How can a small helical protein cover a spread of exposed, greasy side chains while satisfying the lysines and polar groups among them? That is the problem posed by this site on a DUF2726 domain-containing protein from a Campylobacterales bacterium. All structures and binding outcomes here are computed, not measured.

Target sequence: MVFFKKIKSKFSNIKAHLKKNSELSSTFDNFLNIQENSDTYRNFVAQEYQKQNYTVWEYSKDRDFSKENKLSLILKKNHIIILVQCRNDNNNIGLDNLYDFKVEAEEFLQQNKIFENYIVKLRYTMSSLLLEESTYEYIKNNPSEIDYEIIKIKK

Starting minibinder, 81 residues: MTGEQQFKYMYSDLALDDAQRVLDEYERQKLDAAGAREAVELARNFIDLAEEVAGGENFPDIDRRVRALRARIAEIERRAS

Predicted complex (target, then binder):
């Protein structure tokens, strides 16, 4: 009966969180509708993942959707959730950036208990390779936790 | 869709996935009448959550899933009675 205990515990965690957090509306504003013809890199990446049959949500914790050093997309396919940071700037990604991303992801999951019991993975998408050597080595050594994908805007 | 609508849709959809997983696991394990009652209660909790979160929105896909899952629950209850 391990399955039923886990999902029962998940439901209890959801209700406890909703009871403590009376302003679900503030969480609602952190998600965006995916819009065709947006010229942002994150929207382009979102549309590319939709073509691959992912369910995709655009996200911003502070509702500033122009920032590229923050969690930007939530992808779902089957029982896997991918939390994505989309980078189209020219700034290198160091280990301190990666650790900040991990903290942000943990905070997101704490705020969204509905994702409990999913397999969660982190991803950088970038228009060109921006990883510092140390960041690249971390990702290479931790492929189940985090990966990256080069996605270039075409046209 | 507004950000609020997108979040409501996402949350409702995930809650219904959980309800479905509960009922699928019940059937996979071939549980007895006590197990059926527990699975039904838990699945209902997630369906109620999905409806509560989606409240007031027009999400035809969510409504269709809710009806299908509730019909599935009614069949389980009928067989266990």

Every swap is made in the incumbent, the best binder so far, and is carried forward only if the variant replaces it.

## Variant 1

Glutamate 4 lies against the target's Phe28. What follows from shortening glutamate 4 to aspartate?

Predicted binding is essentially unchanged. Aspartate still reaches Phe28, so the extra carbon seems dispensable.

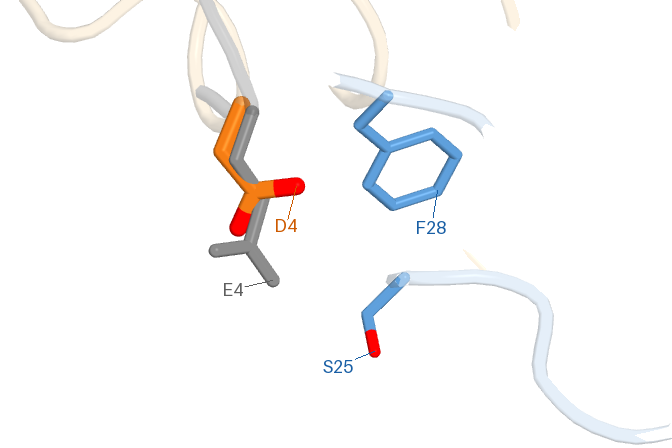
Glutamate 4 (gray) to aspartate (orange), with target Ser25 and Phe28 (blue). These views use one predicted model apiece and draw its polar contacts as dashes; some don't hold up in repeat predictions, and the text doesn't count them.

## Variant 2

In the second helix, asparagine 45 rests on target Phe11. How does asparagine 45 to tyrosine fare?

It is predicted to weaken binding greatly. The ring only grazes target Phe11 and Lys15, and binder Asp18 loses target Ile7. Tyrosine may be too bulky to settle here.

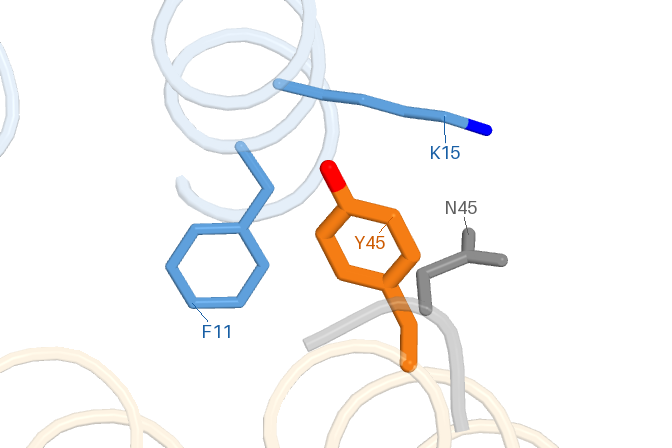
Asparagine 45 to tyrosine, with target Phe11 and Lys15.

## Variant 3

Glutamine 29 brushes target Met1 and Phe4, and glutamate 38 skims target Lys8. What comes of glutamine 29 to aspartate with glutamate 38 to glutamine?

The calculation is indifferent. Aspartate just reaches Phe4 and the new glutamine has no lasting partner, suggesting that both positions are peripheral.

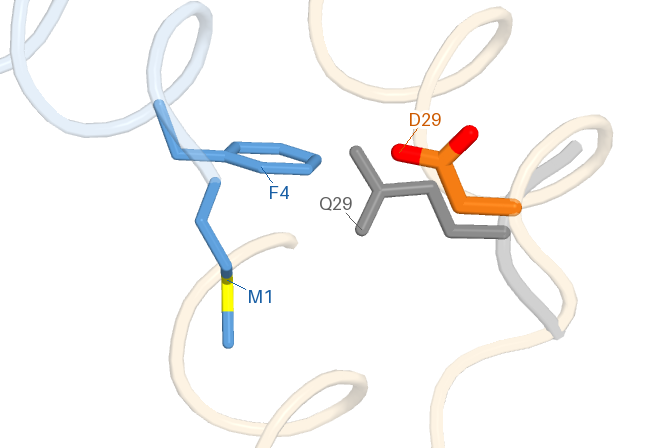
Glutamine 29 to aspartate, with target Met1 and Phe4.

## Variant 4

Glutamine 6 leans on target Trp57. Does glutamine 6 to lysine matter?

Predicted binding holds level. Lysine keeps Trp57 and hydrogen-bonds to the backbone of target Leu32, but binder Phe7 loses target Thr27, perhaps an even trade.

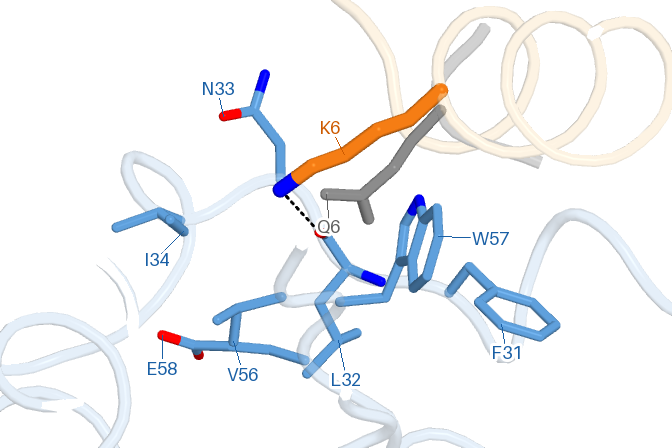
Glutamine 6 to lysine, with target Phe31, Leu32 and Trp57.

## Variant 5

Alanine 15, in the first helix, scarcely meets target Ile114. What does alanine 15 to phenylalanine do?

The calculation disfavors it. The ring reaches target Ile14 and Ile114, while binder Leu49 loses Ile14 and binder Lys8 loses target Phe28. The added bulk probably displaces existing packing.

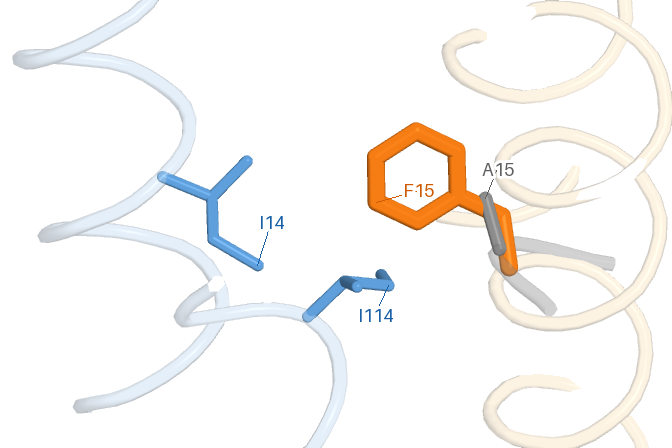
Alanine 15 to phenylalanine, with target Ile14 and Ile114.

## Variant 6

Tyrosine 11 contacts target Ile114, and leucine 42 lies along target Lys8. What about tyrosine 11 to isoleucine with leucine 42 to glutamate?

Predicted binding is much weaker. The binder shifts, putting isoleucine against target Ile14 and Ile114, and glutamate against target Phe3. A charge in greasy surroundings may be costly, but neither swap is tested alone.

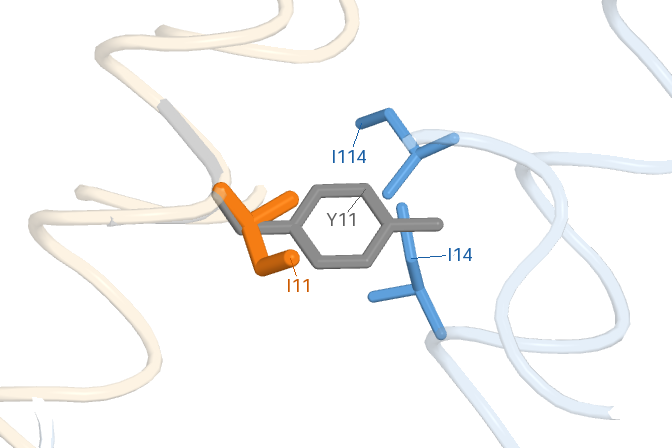
Tyrosine 11 to isoleucine, with target Ile14 and Ile114 and the old binder overlaid on the new pose.

## Variant 7

Glutamine 29 still only brushes target Met1 and Phe4. How does glutamine 29 to histidine compare?

It is computed to be about neutral. Histidine sits more firmly against Met1, but contact with a possibly mobile chain end may be worth little.

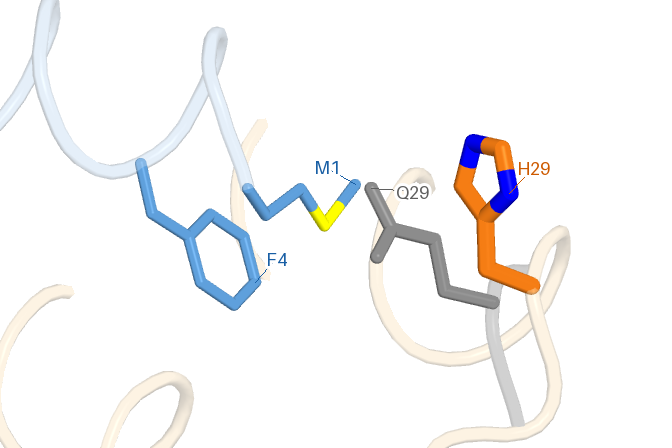
Glutamine 29 to histidine, with target Met1 and Phe4.

## Variant 8

Phenylalanine 7 nestles among target Thr27, Phe28 and Phe31. What is the effect of phenylalanine 7 to tyrosine?

The swap is predicted to strengthen binding, and this variant becomes the incumbent. The ring keeps its neighbors, and the added hydroxyl hydrogen-bonds to target Asn112. Gaining a polar partner without giving up aromatic packing is the likely benefit. Binder Ala39 and Leu42 also pick up target Phe4.

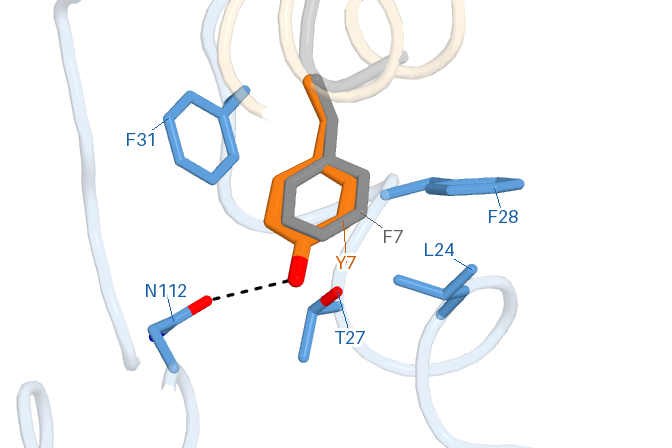
Phenylalanine 7 to tyrosine, with target Thr27, Phe28, Phe31 and Asn112.

## Variant 9

Tyrosine 9 makes no consistent contact with the target. What happens on changing tyrosine 9 to aspartate?

Predicted binding is stronger, so the swap joins the incumbent. Aspartate hydrogen-bonds to target Trp57, whose ring NH suits a carboxylate partner. Binder Asp13 also meets Trp57, and binder Gln6 bonds to the backbone of target Glu58, suggesting a better seating of the first helix along this strand.

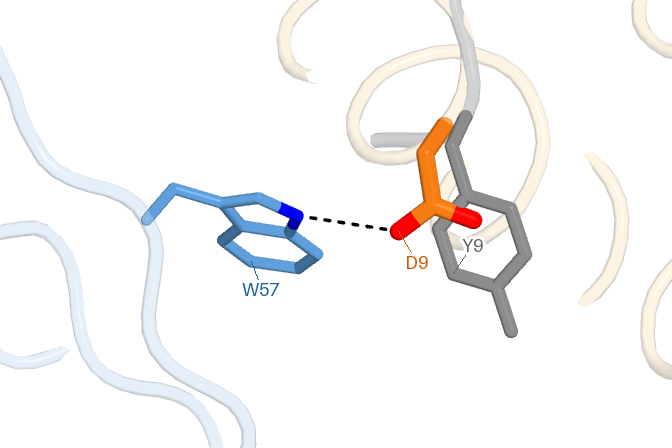
Tyrosine 9 to aspartate, with target Trp57.

## Variant 10

Leucine 14 sits among target Ile114, Phe115 and Tyr118. How does the site respond to leucine 14 to glutamine?

The swap is computed to be highly unfavorable. Glutamine keeps those neighbors and even hydrogen-bonds to Tyr118, but the binder moves. That bond probably cannot repay the cost of stripping water from an amide in a hydrophobic pocket.

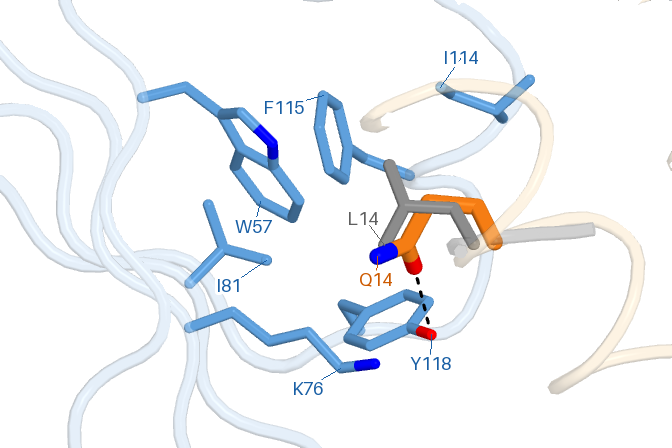
Leucine 14 to glutamine, with target Ile114, Phe115 and Tyr118.

## Variant 11

Glycine 3 makes only glancing contact with target Phe28, Phe31, Leu32 and Asn33. What does glycine 3 to isoleucine change?

Predicted binding hardly moves. Isoleucine engages target Phe31, Glu58 and Phe65, but binder Gln6 and Met10 lose Phe31, so gains and losses may cancel.

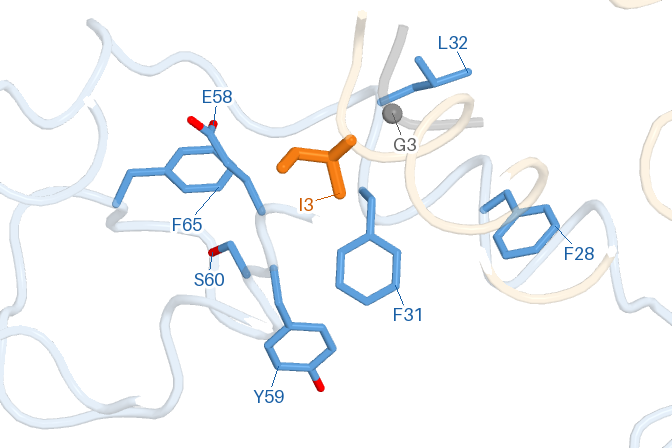
Glycine 3 to isoleucine, with target Phe31, Glu58 and Phe65.

## Variant 12

Alanine 54, in the second helix, has no regular target partner. Does alanine 54 to valine register?

The calculation shows no real preference. Valine also stays clear of the target, which presumably explains the result.

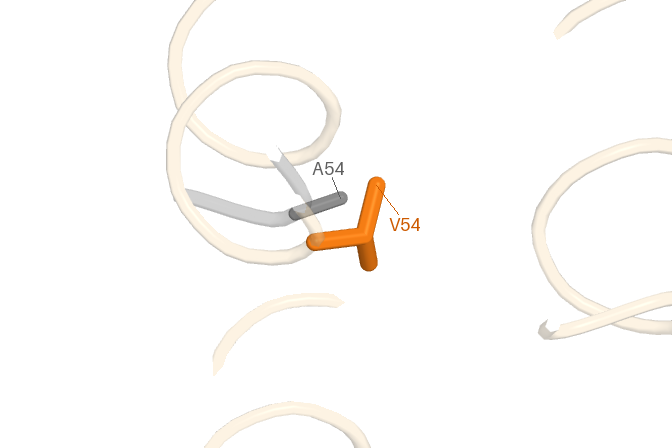
Alanine 54 to valine, with no target residue near enough to draw.

## Variant 13

Tyrosine 11 rests against target Ile114, while asparagine 58, in a loop, holds nothing on the target. What results from tyrosine 11 to glutamine with asparagine 58 to glycine?

Together they are predicted to weaken binding. Glutamine touches target Leu18 and Ile114 and hydrogen-bonds to target Asn112, while binder Leu42 loses target Phe4. The missing ring or a looser loop could be responsible, and the contacts do not settle which.

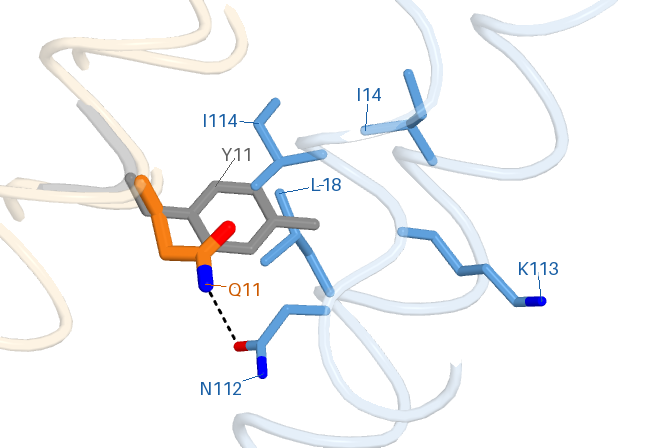
Tyrosine 11 to glutamine, with target Leu18, Asn112 and Ile114.

## Variant 14

Asparagine 45 and phenylalanine 46 both meet target Phe11, and the latter also meets target Ile7. How do asparagine 45 to isoleucine and phenylalanine 46 to tyrosine fare together?

Predicted binding is about the same. Isoleucine keeps Phe11, while tyrosine adds target Ile14 and hydrogen bonds to the backbone of Ile7 and Phe11. Helical backbone groups usually have partners already, so these bonds may add little.

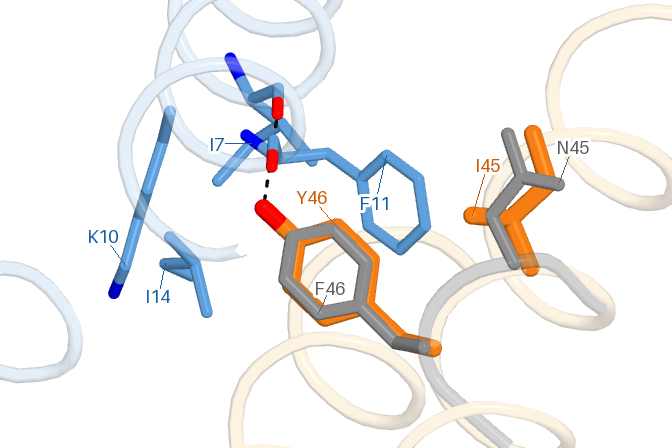
Asparagine 45 to isoleucine and phenylalanine 46 to tyrosine, with target Ile7, Phe11 and Ile14.

## Variant 15

Leucine 14 occupies the pocket of target Ile114, Phe115 and Tyr118. What of leucine 14 to isoleucine?

The swap is computed to be roughly neutral. Isoleucine retains these contacts and adds target Trp57 and Lys76. An equally large hydrophobic side chain apparently serves as well.

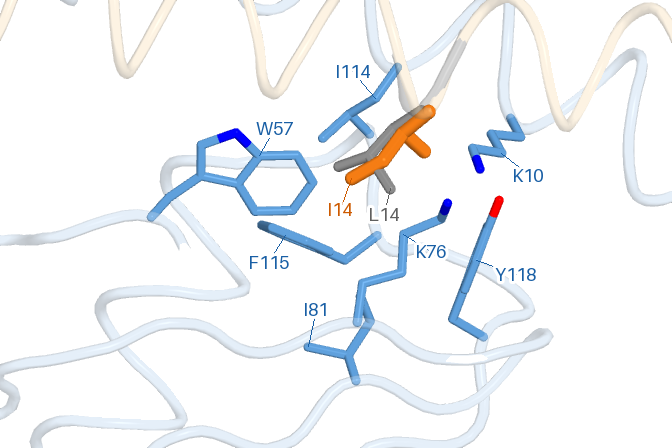
Leucine 14 to isoleucine, with target Trp57, Lys76, Ile114, Phe115 and Tyr118.

## Variant 16

Glycine 3 skirts target Phe28 and the loop around Phe31, and leucine 14 remains in its pocket. What follows from glycine 3 to leucine with leucine 14 to valine?

The pair is disfavored by the calculation. The new leucine meets target Phe31 and Phe65, and valine touches target Lys76, Ile114, Phe115 and Tyr118. The smaller valine may underfill the pocket, though either swap could be at fault.

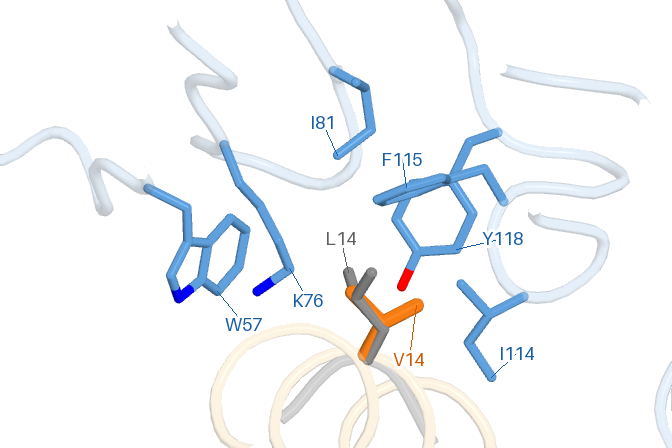
Leucine 14 to valine, with target Lys76, Ile114, Phe115 and Tyr118.

## Variant 17

In the incumbent, lysine 8 has no persistent target contact. Does lysine 8 to arginine alter anything?

Predicted binding stays much as it was. Arginine reaches target Phe28, but that contact seems to contribute little.

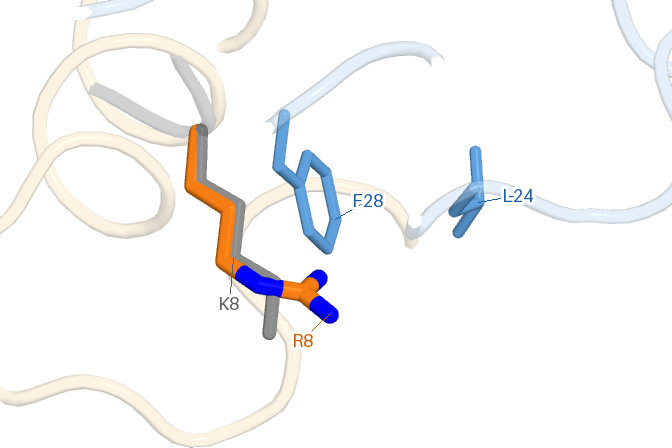
Lysine 8 to arginine, with target Leu24 and Phe28.

## Variant 18

Glycine 3 lightly touches the target's Phe31 loop, and glutamate 4 lies on target Phe28. What does glycine 3 to isoleucine do alongside glutamate 4 to arginine?

The calculation favors the pair, making this the incumbent. Isoleucine contacts target Phe31 and Glu58, and arginine keeps Phe28. Binder Tyr7 gains target Tyr59 and re-forms its hydrogen bond to target Asn112. Since isoleucine alone is neutral, arginine seems to matter, by itself or in combination. Its flat, positive group may suit an aromatic neighbor better than a carboxylate does.

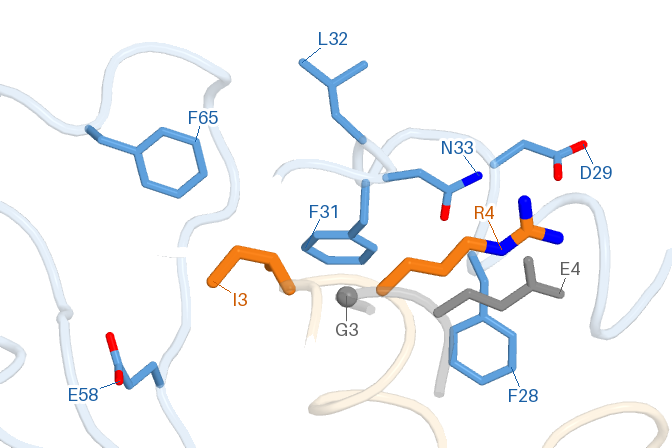
Glycine 3 to isoleucine and glutamate 4 to arginine, with target Phe28, Asp29, Phe31 and Glu58.

## Variant 19

Tyrosine 11 now touches target Phe28, Asn112 and Ile114, hydrogen-bonding to Asn112. How does tyrosine 11 to glutamine fare alone?

Predicted binding is little changed. Glutamine gives up the packing but keeps the hydrogen bond, which may suffice. This hints that the loop glycine hurts variant 13, although the incumbent differs between the two.

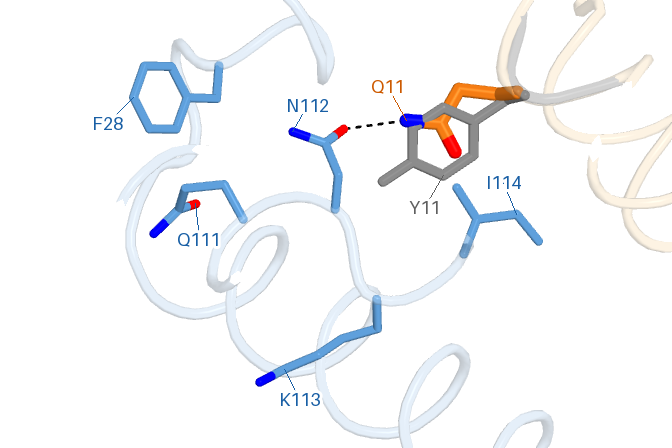
Tyrosine 11 to glutamine, with target Phe28, Asn112 and Ile114.

## What the predictions favor

The best design is variant 18, with far stronger predicted binding than the start. It carries glycine 3 to isoleucine, glutamate 4 to arginine, phenylalanine 7 to tyrosine and tyrosine 9 to aspartate.

Final sequence: MTIRQQYKDMYSDLALDDAQRVLDEYERQKLDAAGAREAVELARNFIDLAEEVAGGENFPDIDRRVRALRARIAEIERRAS

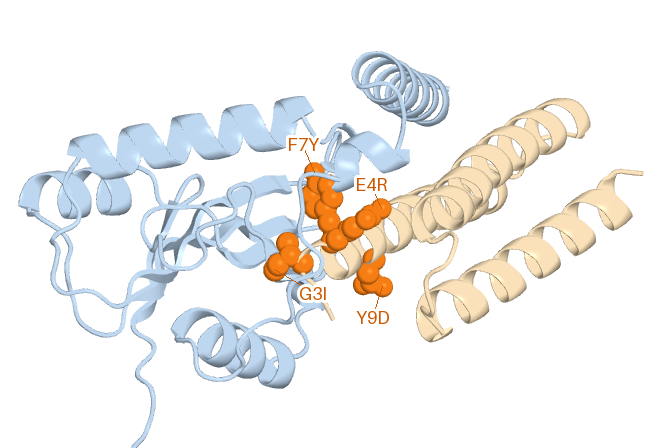
The final complex, with the target pale blue, the binder pale orange and the changed side chains as orange spheres.

The binder's first helix carries most of the modelled interface. The predictions favor Tyr7, whose ring meets target Phe28 and Phe31 while its hydroxyl reaches Asn112, and Asp9 as a partner for target Trp57. They favor binder Ile3 and Arg4 together, and leucine or isoleucine at position 14 against target Ile114, Phe115 and Tyr118. In the final design, position 11 accepts tyrosine or glutamine, both bonding to target Asn112.

The second helix covers target Ile7 and Phe11 with hydrophobic side chains at positions 42, 46 and 49. Binder Asp13 and Asp17 form salt bridges with target Lys76, Asp18 with target Lys10, and Glu52 with target Lys15, though no swap tests them.

The predictions argue against polar glutamine at position 14 and bulky rings at 15 or 45. They also disfavor binder Ile11 with Glu42, Gln11 with Gly58, and Leu3 with Val14, each judged only as a pair. Extra contacts alone often leave predicted binding unchanged, whereas the favorable single swaps add a hydrogen bond while largely preserving the hydrophobic packing.